The target is a cupin type-2 domain-containing protein from Actinomycetota.

Target sequence: MSDRWVVGNKADLDAVPMAGAGVEGVVKRVLVSPEQGWDGWVMRLFDLEPGGHTPRHGHDWPHINFVAAGSGVLYLDGEEHPLTPGSYAYVPSGHEHQFRADADAPLSFICIVPESGDY

Starting binder sequence: SEEDIRFTEEFVRAGEKEMDDSIRRFEEAKAAGDPDADDRFKADYLAAQRILYIGKRKLDAGLLSPEEAKNLKRYEKKFKKFAKFVRENVPFQS

This is the structural model for those sequences.
Amino acid sequence: MSDRWVVGNKADLDAVPMAGAGVEGVVKRVLVSPEQGWDGWVMRLFDLEPGGHTPRHGHDWPHINFVAAGSGVLYLDGEEHPLTPGSYAYVPSGHEHQFRADADAPLSFICIVPESGDY
Amino acid sequence: SEEDIRFTEEFVRAGEKEMDDSIRRFEEAKAAGDPDADDRFKADYLAAQRILYIGKRKLDAGLLSPEEAKNLKRYEKKFKKFAKFVRENVPFQS
Repeated sequence: MSDRWVVGNKADLDAVPMAGAGVEGVVKRVLVSPEQGWDGWVMRLFDLEPGGHTPRHGHDWPHINFVAAGSGVLYLDGEEHPLTPGSYAYVPSGHEHQFRADADAPLSFICIVPESGDY
Repeated sequence: SEEDIRFTEEFVRAGEKEMDDSIRRFEEAKAAGDPDADDRFKADYLAAQRILYIGKRKLDAGLLSPEEAKNLKRYEKKFKKFAKFVRENVPFQS
């Protein structure tokens, strides 16, 4: 089994535009995954354009978030929570949520999910 | 077990066929109005992705022969096309 570490930068990673109903202005990058031997989990970075947003939905896996840059709102179970750099969240399985960048600012956040949640 | 997986030409060819079959099954299920079509397609995607993770870890650990490394690269190329199709046809969930 490999015990190699990784230190990298998002500039060197594939930027994948997300598309579909309820998604606007979202780019995904996978930072660390089972590819590096970190089994069970995937650390993703989402970059939202100003006014960009994820779907408003719940799913059957939880995620952990950390805001790296920008500003926006996390909608969670009928409440809106302002997001600034350093904000963090735990969103349990089944809870309705949506990330939204402010109309005039981008939002950049980490999302850690179980491997089964990364598609 | 996953650690016993060998990246032979036959294994990779089977994986490529599974990705093609998955698309065919998805298209048939959608045409039939099957409400489980998206979920089964997602499961197929995750299974294919898991194989790629295993291969890349073995490559990084020096556990693949040169022929297996070549076959893994072939698998990854096919997987990227498959992943693109999945993204275009299954709703994104954050």

All structures and binding effects here are model predictions, and experiments might show something different.

## Step 1

Is a binder with alanine in place of Lys56 and isoleucine in place of Asp60 a downgrade from the starting design?

Result: Yes, a predicted downgrade. Both helix 2 positions lose salt bridges, Lys56 to the target's Glu35 and Asp60 to its Arg4. The new side chains still touch those partners, but packing apparently cannot replace charge pairing. The starting binder remains the working design.

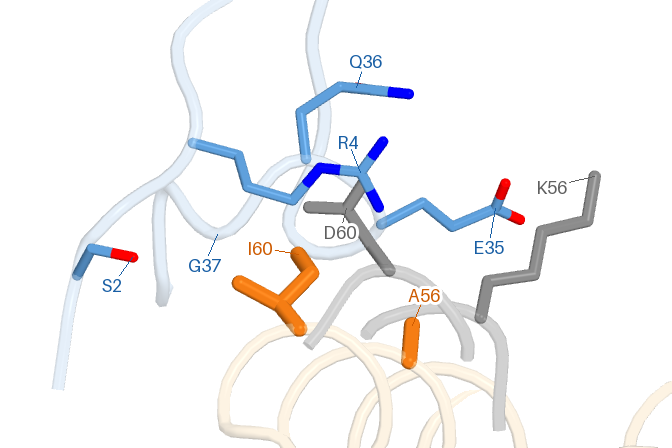
Alanine at 56 and isoleucine at 60 near the target's Arg4 and Glu35, with old side chains gray, new ones orange and target residues blue. In every panel, a dashed line is a polar contact in that particular model; the text goes by what most predictions agree on, which may be fewer bonds.

## Step 2

Would the variant with tyrosine in place of Lys42, tryptophan in place of Phe92 and asparagine in place of Ser94 bind the target better or worse than the working design?

Result: Far worse, by prediction. In the working design, Lys42 on helix 2 meets the target's Tyr119, while Phe92 and Ser94 in the tail meet a hydrophobic patch and histidines, respectively. The variant has no reliable modelled placement, so the cause is unclear.

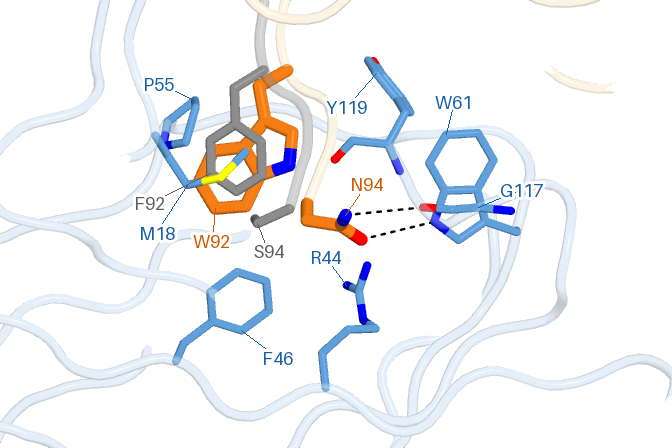
Tryptophan at 92 and asparagine at 94 near the target's Met18, Phe46 and Trp61.

## Step 3

How would binding shift with phenylalanine in place of Arg50?

Result: It is predicted to weaken sharply. Arg50, on helix 2, forms salt bridges with the target's Asp39 and Glu115. An uncharged ring cannot pair with these acids, which may explain why the variant finds no convincing position on the target.

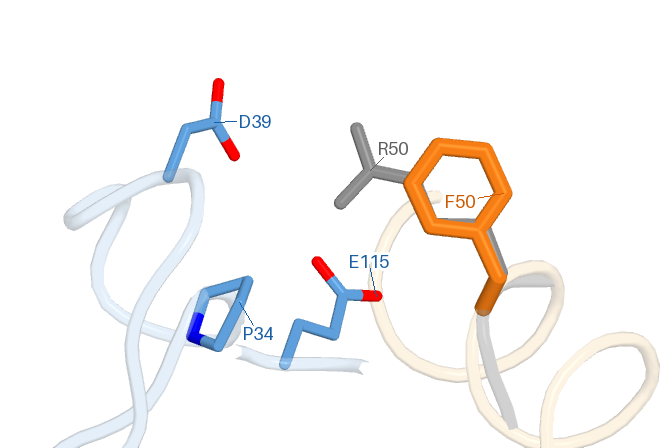
Phenylalanine at 50, overlaid on the earlier design's pose, near the target's Asp39 and Glu115.

## Step 4

Does combining isoleucine in place of Lys42, glutamine in place of Arg57 and leucine in place of Phe92 favour or disfavour binding?

Result: It strongly disfavours predicted binding. Glutamine lacks the charge that pairs Arg57, on helix 2, with the target's Asp39, and leucine offers less surface than phenylalanine. The modelled complex is too uncertain to apportion blame.

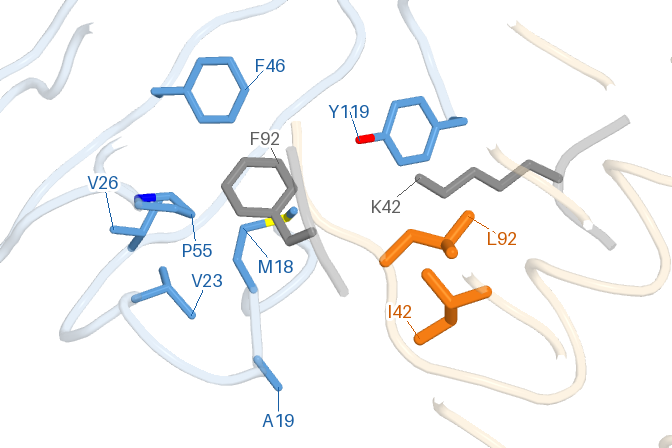
Leucine at 92 and isoleucine at 42 with the target's Met18, Phe46 and Tyr119.

## Step 5

Does serine in place of Phe92 reduce binding?

Result: Yes, it reduces predicted binding. The ring rests against the target's Met18, Val23, Phe46 and Pro55. Serine gives all this up for a hydrogen bond to the target's Ala19 backbone, suggesting that hydrophobic coverage matters more here.

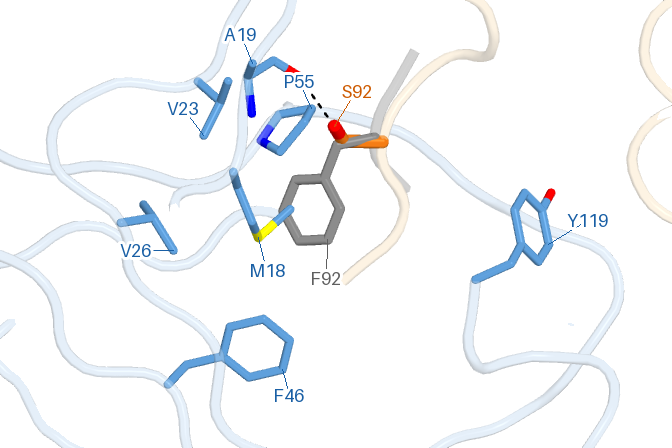
Serine at 92 near the target's Met18, Ala19 and Phe46.

## Step 6

Should a binder with arginine in place of Lys42 bind worse than the working design?

Result: No, it is expected to bind about equally. Arginine keeps the positive charge and the contact with the target's Tyr119, and also reaches its Trp61 and Ser116 backbone. These additions bring no evident gain, and Lys42 stays.

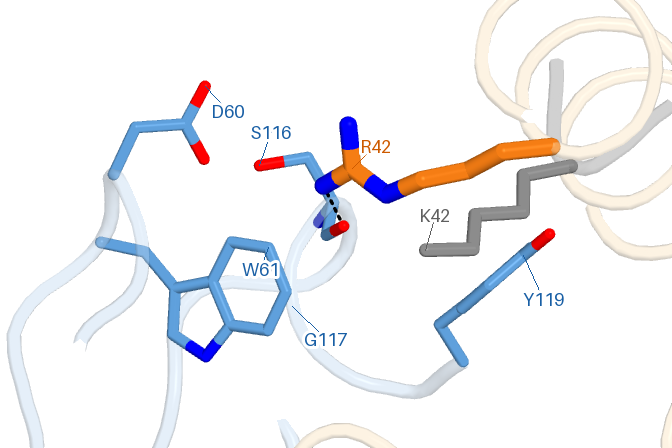
Arginine at 42 near the target's Trp61, Ser116 and Tyr119.

## Step 7

Is leucine in place of Ser94 a downgrade?

Result: No, a predicted upgrade, and it is carried forward. Serine, the binder's last residue, hydrogen-bonds to the target's His57 and His59. Leucine keeps a backbone bond to His57, adds one to the target's Arg44, and nestles among its Phe46, His63, Phe99, Phe109 and Cys111. Filling this largely hydrophobic pocket probably outweighs the lost polar contacts.

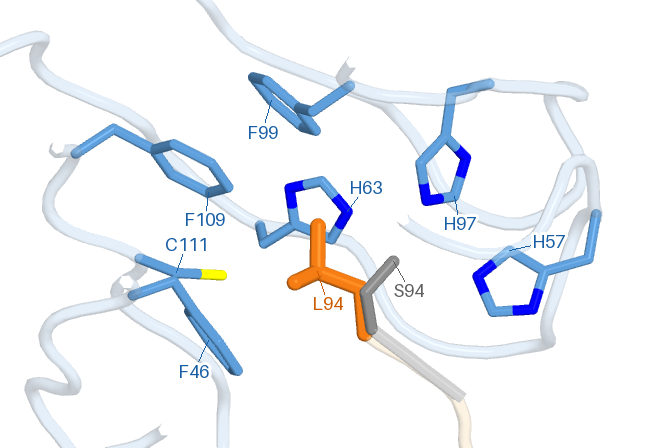
Leucine at 94 among the target's Phe46, Phe99, Phe109 and Cys111.

## Step 8

Would a binder with arginine in place of Gln49 and asparagine in place of Val86 hold the target more or less tightly than the working design?

Result: More tightly, by prediction, and both replacements join the working design. Gln49, on helix 2, only grazes the target's Glu115 and Asp118. Arginine hydrogen-bonds to both backbones and forms a salt bridge with Asp118. Asn86, on helix 3, just brushes the target's Tyr119, so arginine is the likelier contributor, though it is not tested alone.

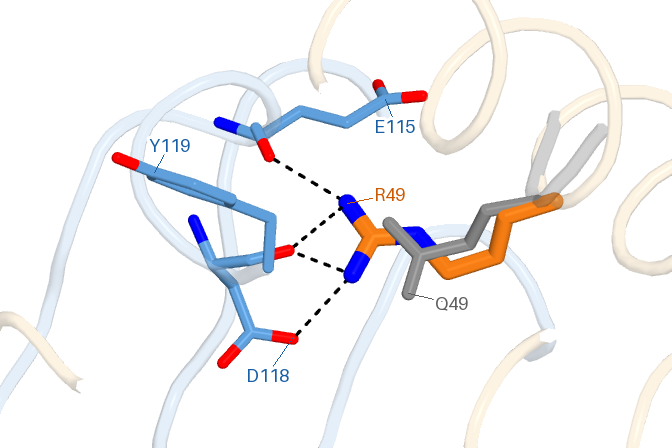
Arginine at 49 beside the target's Glu115 and Asp118.

## Step 9

How would binding shift with valine in place of Glu3, leucine in place of Lys42 and tyrosine in place of Phe92?

Result: It is expected to weaken greatly. Position 3 stays clear of the target. Leucine loses the hydrogen bond that Lys42 now makes to the target's Ser116 backbone, and Tyr92 leaves the hydrophobic patch for the target's Tyr119. Either loss could contribute.

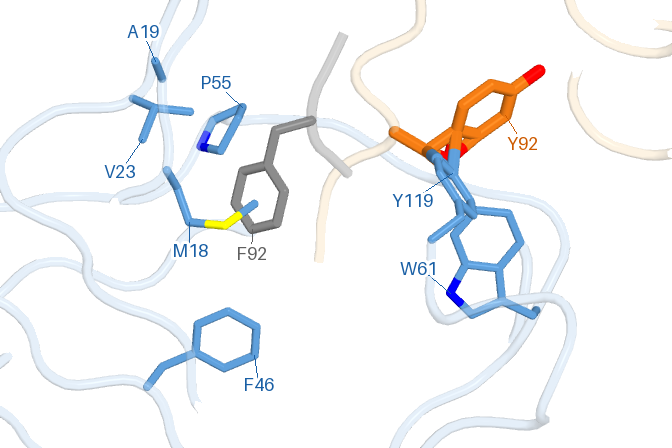
Tyrosine at 92 with the target's Met18, Phe46 and Tyr119.

## Step 10

Does asparagine in place of Lys42 favour or disfavour binding?

Result: It disfavours predicted binding. Asparagine still touches the target's Tyr119 but loses the bond to its Ser116 backbone. Since arginine is tolerated, length and positive charge both plausibly matter.

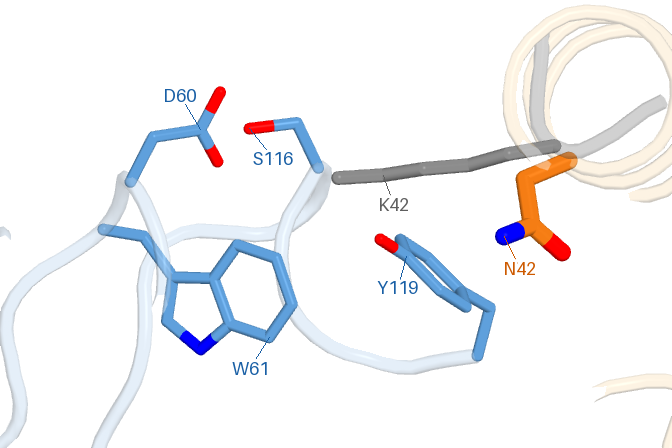
Asparagine at 42 near the target's Ser116 and Tyr119.

## Step 11

Do alanine in place of Arg24, valine in place of Leu63 and lysine in place of Gln93 together reduce binding?

Result: No, they increase predicted binding, and all are carried forward. Positions 24, on helix 1, and 63, in a loop, make no lasting target contact. In the tail, Lys93 lies against the target's His57, His59 and Trp61 as glutamine does, but drops a hydrogen bond to its Tyr119. The contacts do not explain the gain.

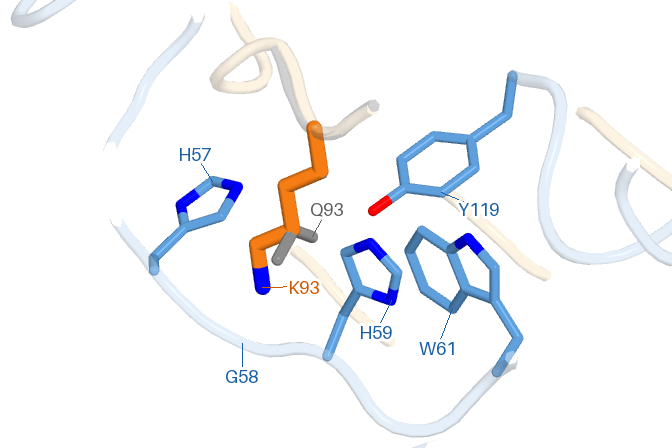
Lysine at 93 beside the target's His57, His59 and Trp61.

## Step 12

Should a binder with leucine in place of Lys42, tryptophan in place of Arg57 and glutamate in place of Lys93 bind worse than the working design?

Result: Yes, far worse in the prediction. Leu42 loses the bond to the target's Ser116, Trp57 touches its Asp39 without a salt bridge, and Glu93 leaves its His59 while bonding to its Tyr119. Removing these positive charges near an acidic surface may hurt, but their effects cannot be separated.

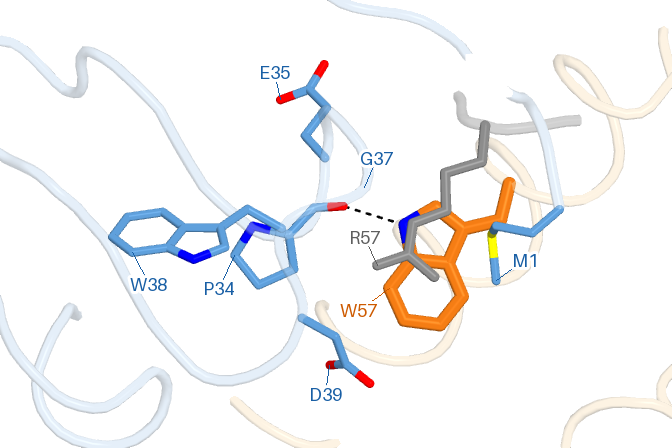
Tryptophan at 57 near the target's Pro34 and Asp39.

## Step 13

Is the variant with glutamate in place of Lys42 and valine in place of Tyr53 a downgrade?

Result: Yes, a large predicted downgrade. Glu42 trades the bond to the target's Ser116 for one to its Tyr119. On helix 2, Tyr53 spans the target's Ser33, Pro34, Glu35 and Glu115, whereas valine reaches only Pro34 and Glu35. Reversed charge and reduced coverage may both count.

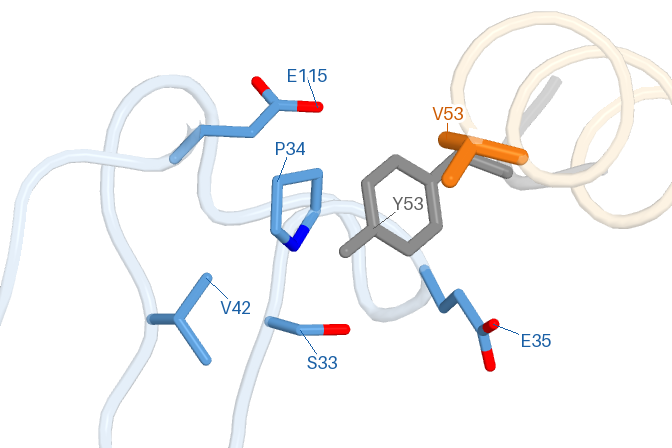
Valine at 53 near the target's Ser33, Pro34, Glu35 and Glu115.

## Step 14

Would the variant with phenylalanine in place of Tyr45 bind the target better or worse than the working design?

Result: Neither; predicted binding is about the same. Either ring at this helix 2 position leans on the target's Tyr119, so the hydroxyl seems dispensable. Tyr45 stays.

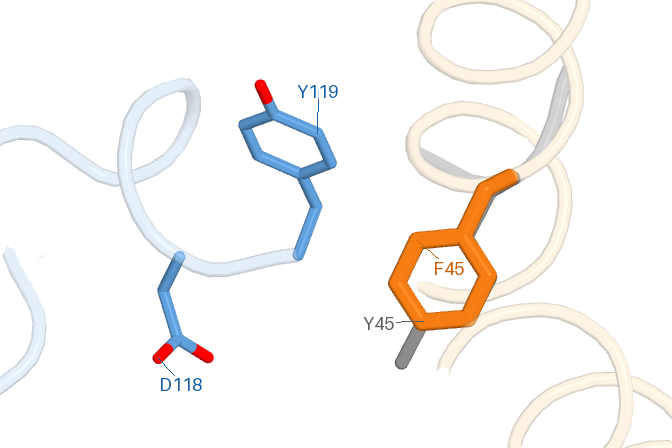
Phenylalanine at 45 beside the target's Asp118 and Tyr119.

## Step 15

How would binding shift with asparagine in place of Arg50, glutamate in place of Arg87 and isoleucine in place of Phe92?

Result: It is predicted to fall steeply. Asn50 loses the salt bridges to the target's Asp39 and Glu115, Glu87 on helix 3 nearly loses contact with its Val16, and Ile92 retains only Met18 of the hydrophobic patch. The decline fits the single replacements at 50 and 92.

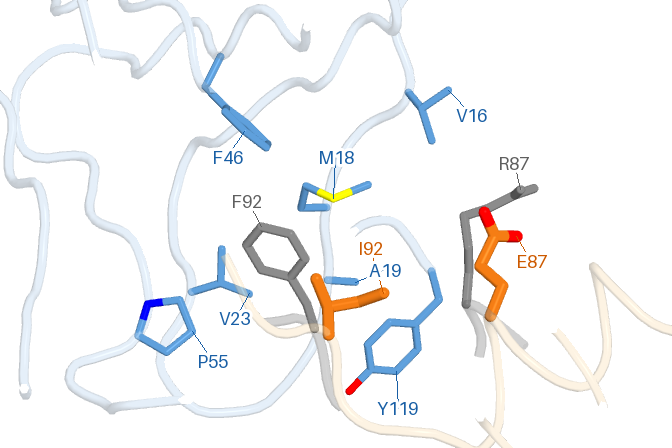
Isoleucine at 92 and glutamate at 87 near the target's Val16, Met18 and Phe46.

## Step 16

Does combining isoleucine in place of Tyr45, threonine in place of Tyr53 and tyrosine in place of Phe92 favour or disfavour binding?

Result: It heavily disfavours modelled binding. Ile45 still touches the target's Tyr119, and this time Tyr92 keeps phenylalanine's contacts. Thr53, like valine, misses the target's Ser33 and Glu115, making it a suspect, though not an isolated cause.

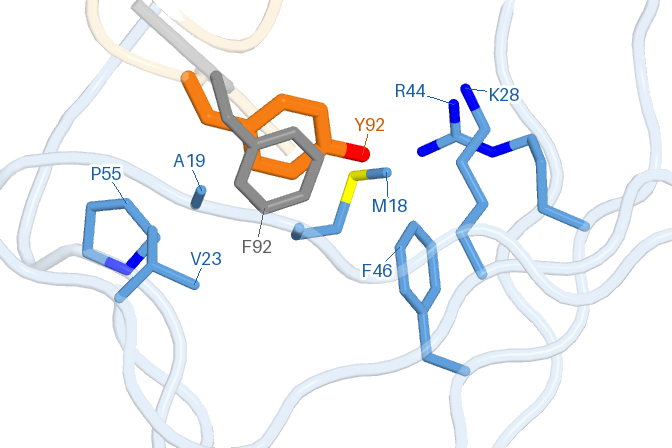
Tyrosine at 92 among the target's Met18, Val23, Phe46 and Pro55.

## Step 17

Does lysine in place of Arg49 reduce binding?

Result: No, predicted binding holds. Lysine loses the bond to the target's Glu115 backbone but keeps the salt bridge and backbone bond to its Asp118, suggesting that this pairing matters most. Arg49 stays.

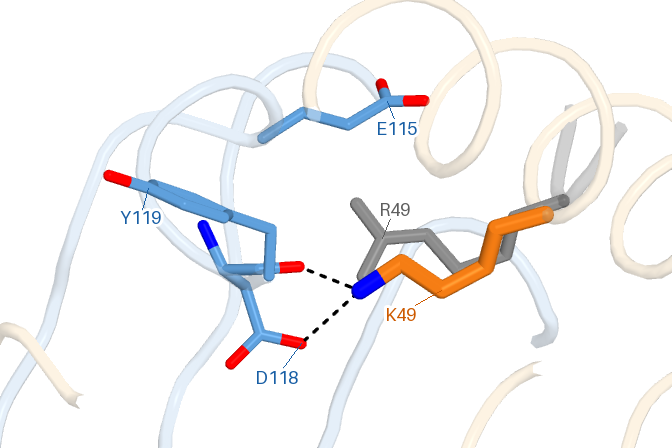
Lysine at 49 near the target's Glu115 and Asp118.

## Step 18

Should a binder with serine in place of Asp39, phenylalanine in place of Asp60 and valine in place of Leu94 bind worse than the working design?

Result: Yes, it is expected to bind worse. The binder's position 39 makes no stable target contact. Phe60 gains packing around the target's Arg4, but the binder's Lys56 loses its salt bridge. The shorter Val94 no longer reaches the target's Phe46, Phe109 or Cys111, so an underfilled pocket probably contributes.

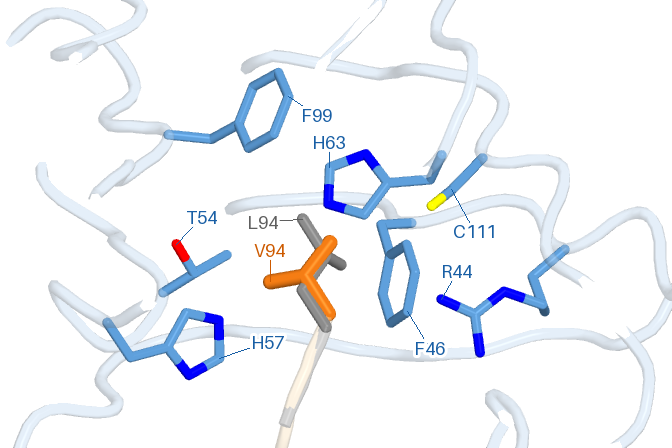
Valine at 94 near the target's Phe46, His57 and Phe99.

## Step 19

Is arginine in place of Lys42 a downgrade in the current working design?

Result: No, it is predicted to be essentially a lateral move. Arginine keeps the contacts with the target's Ser116 and Tyr119, touches its Trp61 and forms a salt bridge with its Asp60. Again the extra contacts bring no clear benefit, and Lys42 stays.

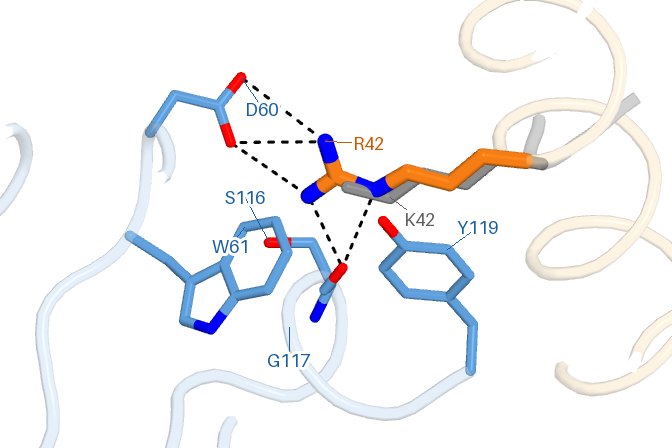
Arginine at 42 near the target's Asp60, Trp61, Ser116 and Tyr119.

## What the predictions favour

The best design overall comes from step 11 and carries Ala24, Arg49, Val63, Asn86, Lys93 and Leu94. It is predicted to bind far better than the starting binder, with a confidently modelled interface.

Final sequence: SEEDIRFTEEFVRAGEKEMDDSIARFEEAKAAGDPDADDRFKADYLAARRILYIGKRKLDAGVLSPEEAKNLKRYEKKFKKFAKFNRENVPFKL

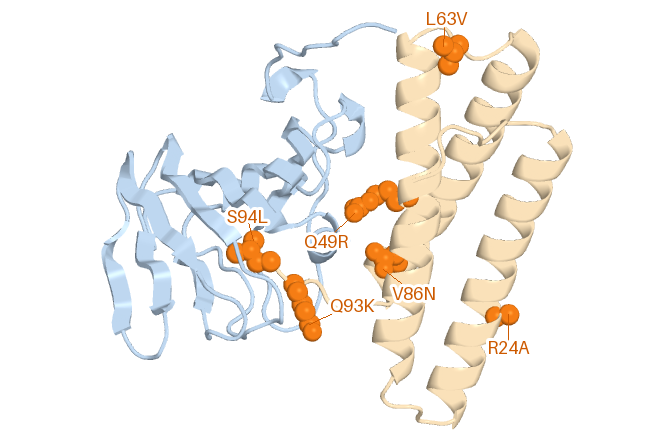
The final complex, with the target pale blue, the binder pale orange and side chains that differ from the start as orange spheres.

Along the binder's helix 2, the predictions favour long, positively charged side chains: lysine or arginine at 42 and 49, arginine at 50 and 57, and lysine at 56. These meet the target's Glu35, Asp39, Glu115 and Asp118 and nearby backbone. Tyrosine at 53 provides broad coverage, and either tyrosine or phenylalanine suits 45.

In the binder's tail, they favour phenylalanine at 92 on the hydrophobic patch and leucine at 94 in the pocket. Lysine fits at 93, though its own contribution is unknown.

They argue against removing helix 2's positive charges or shrinking the side chains at 53, 92 and 94, although the evidence for 53, 56 and 57 comes only from combined replacements.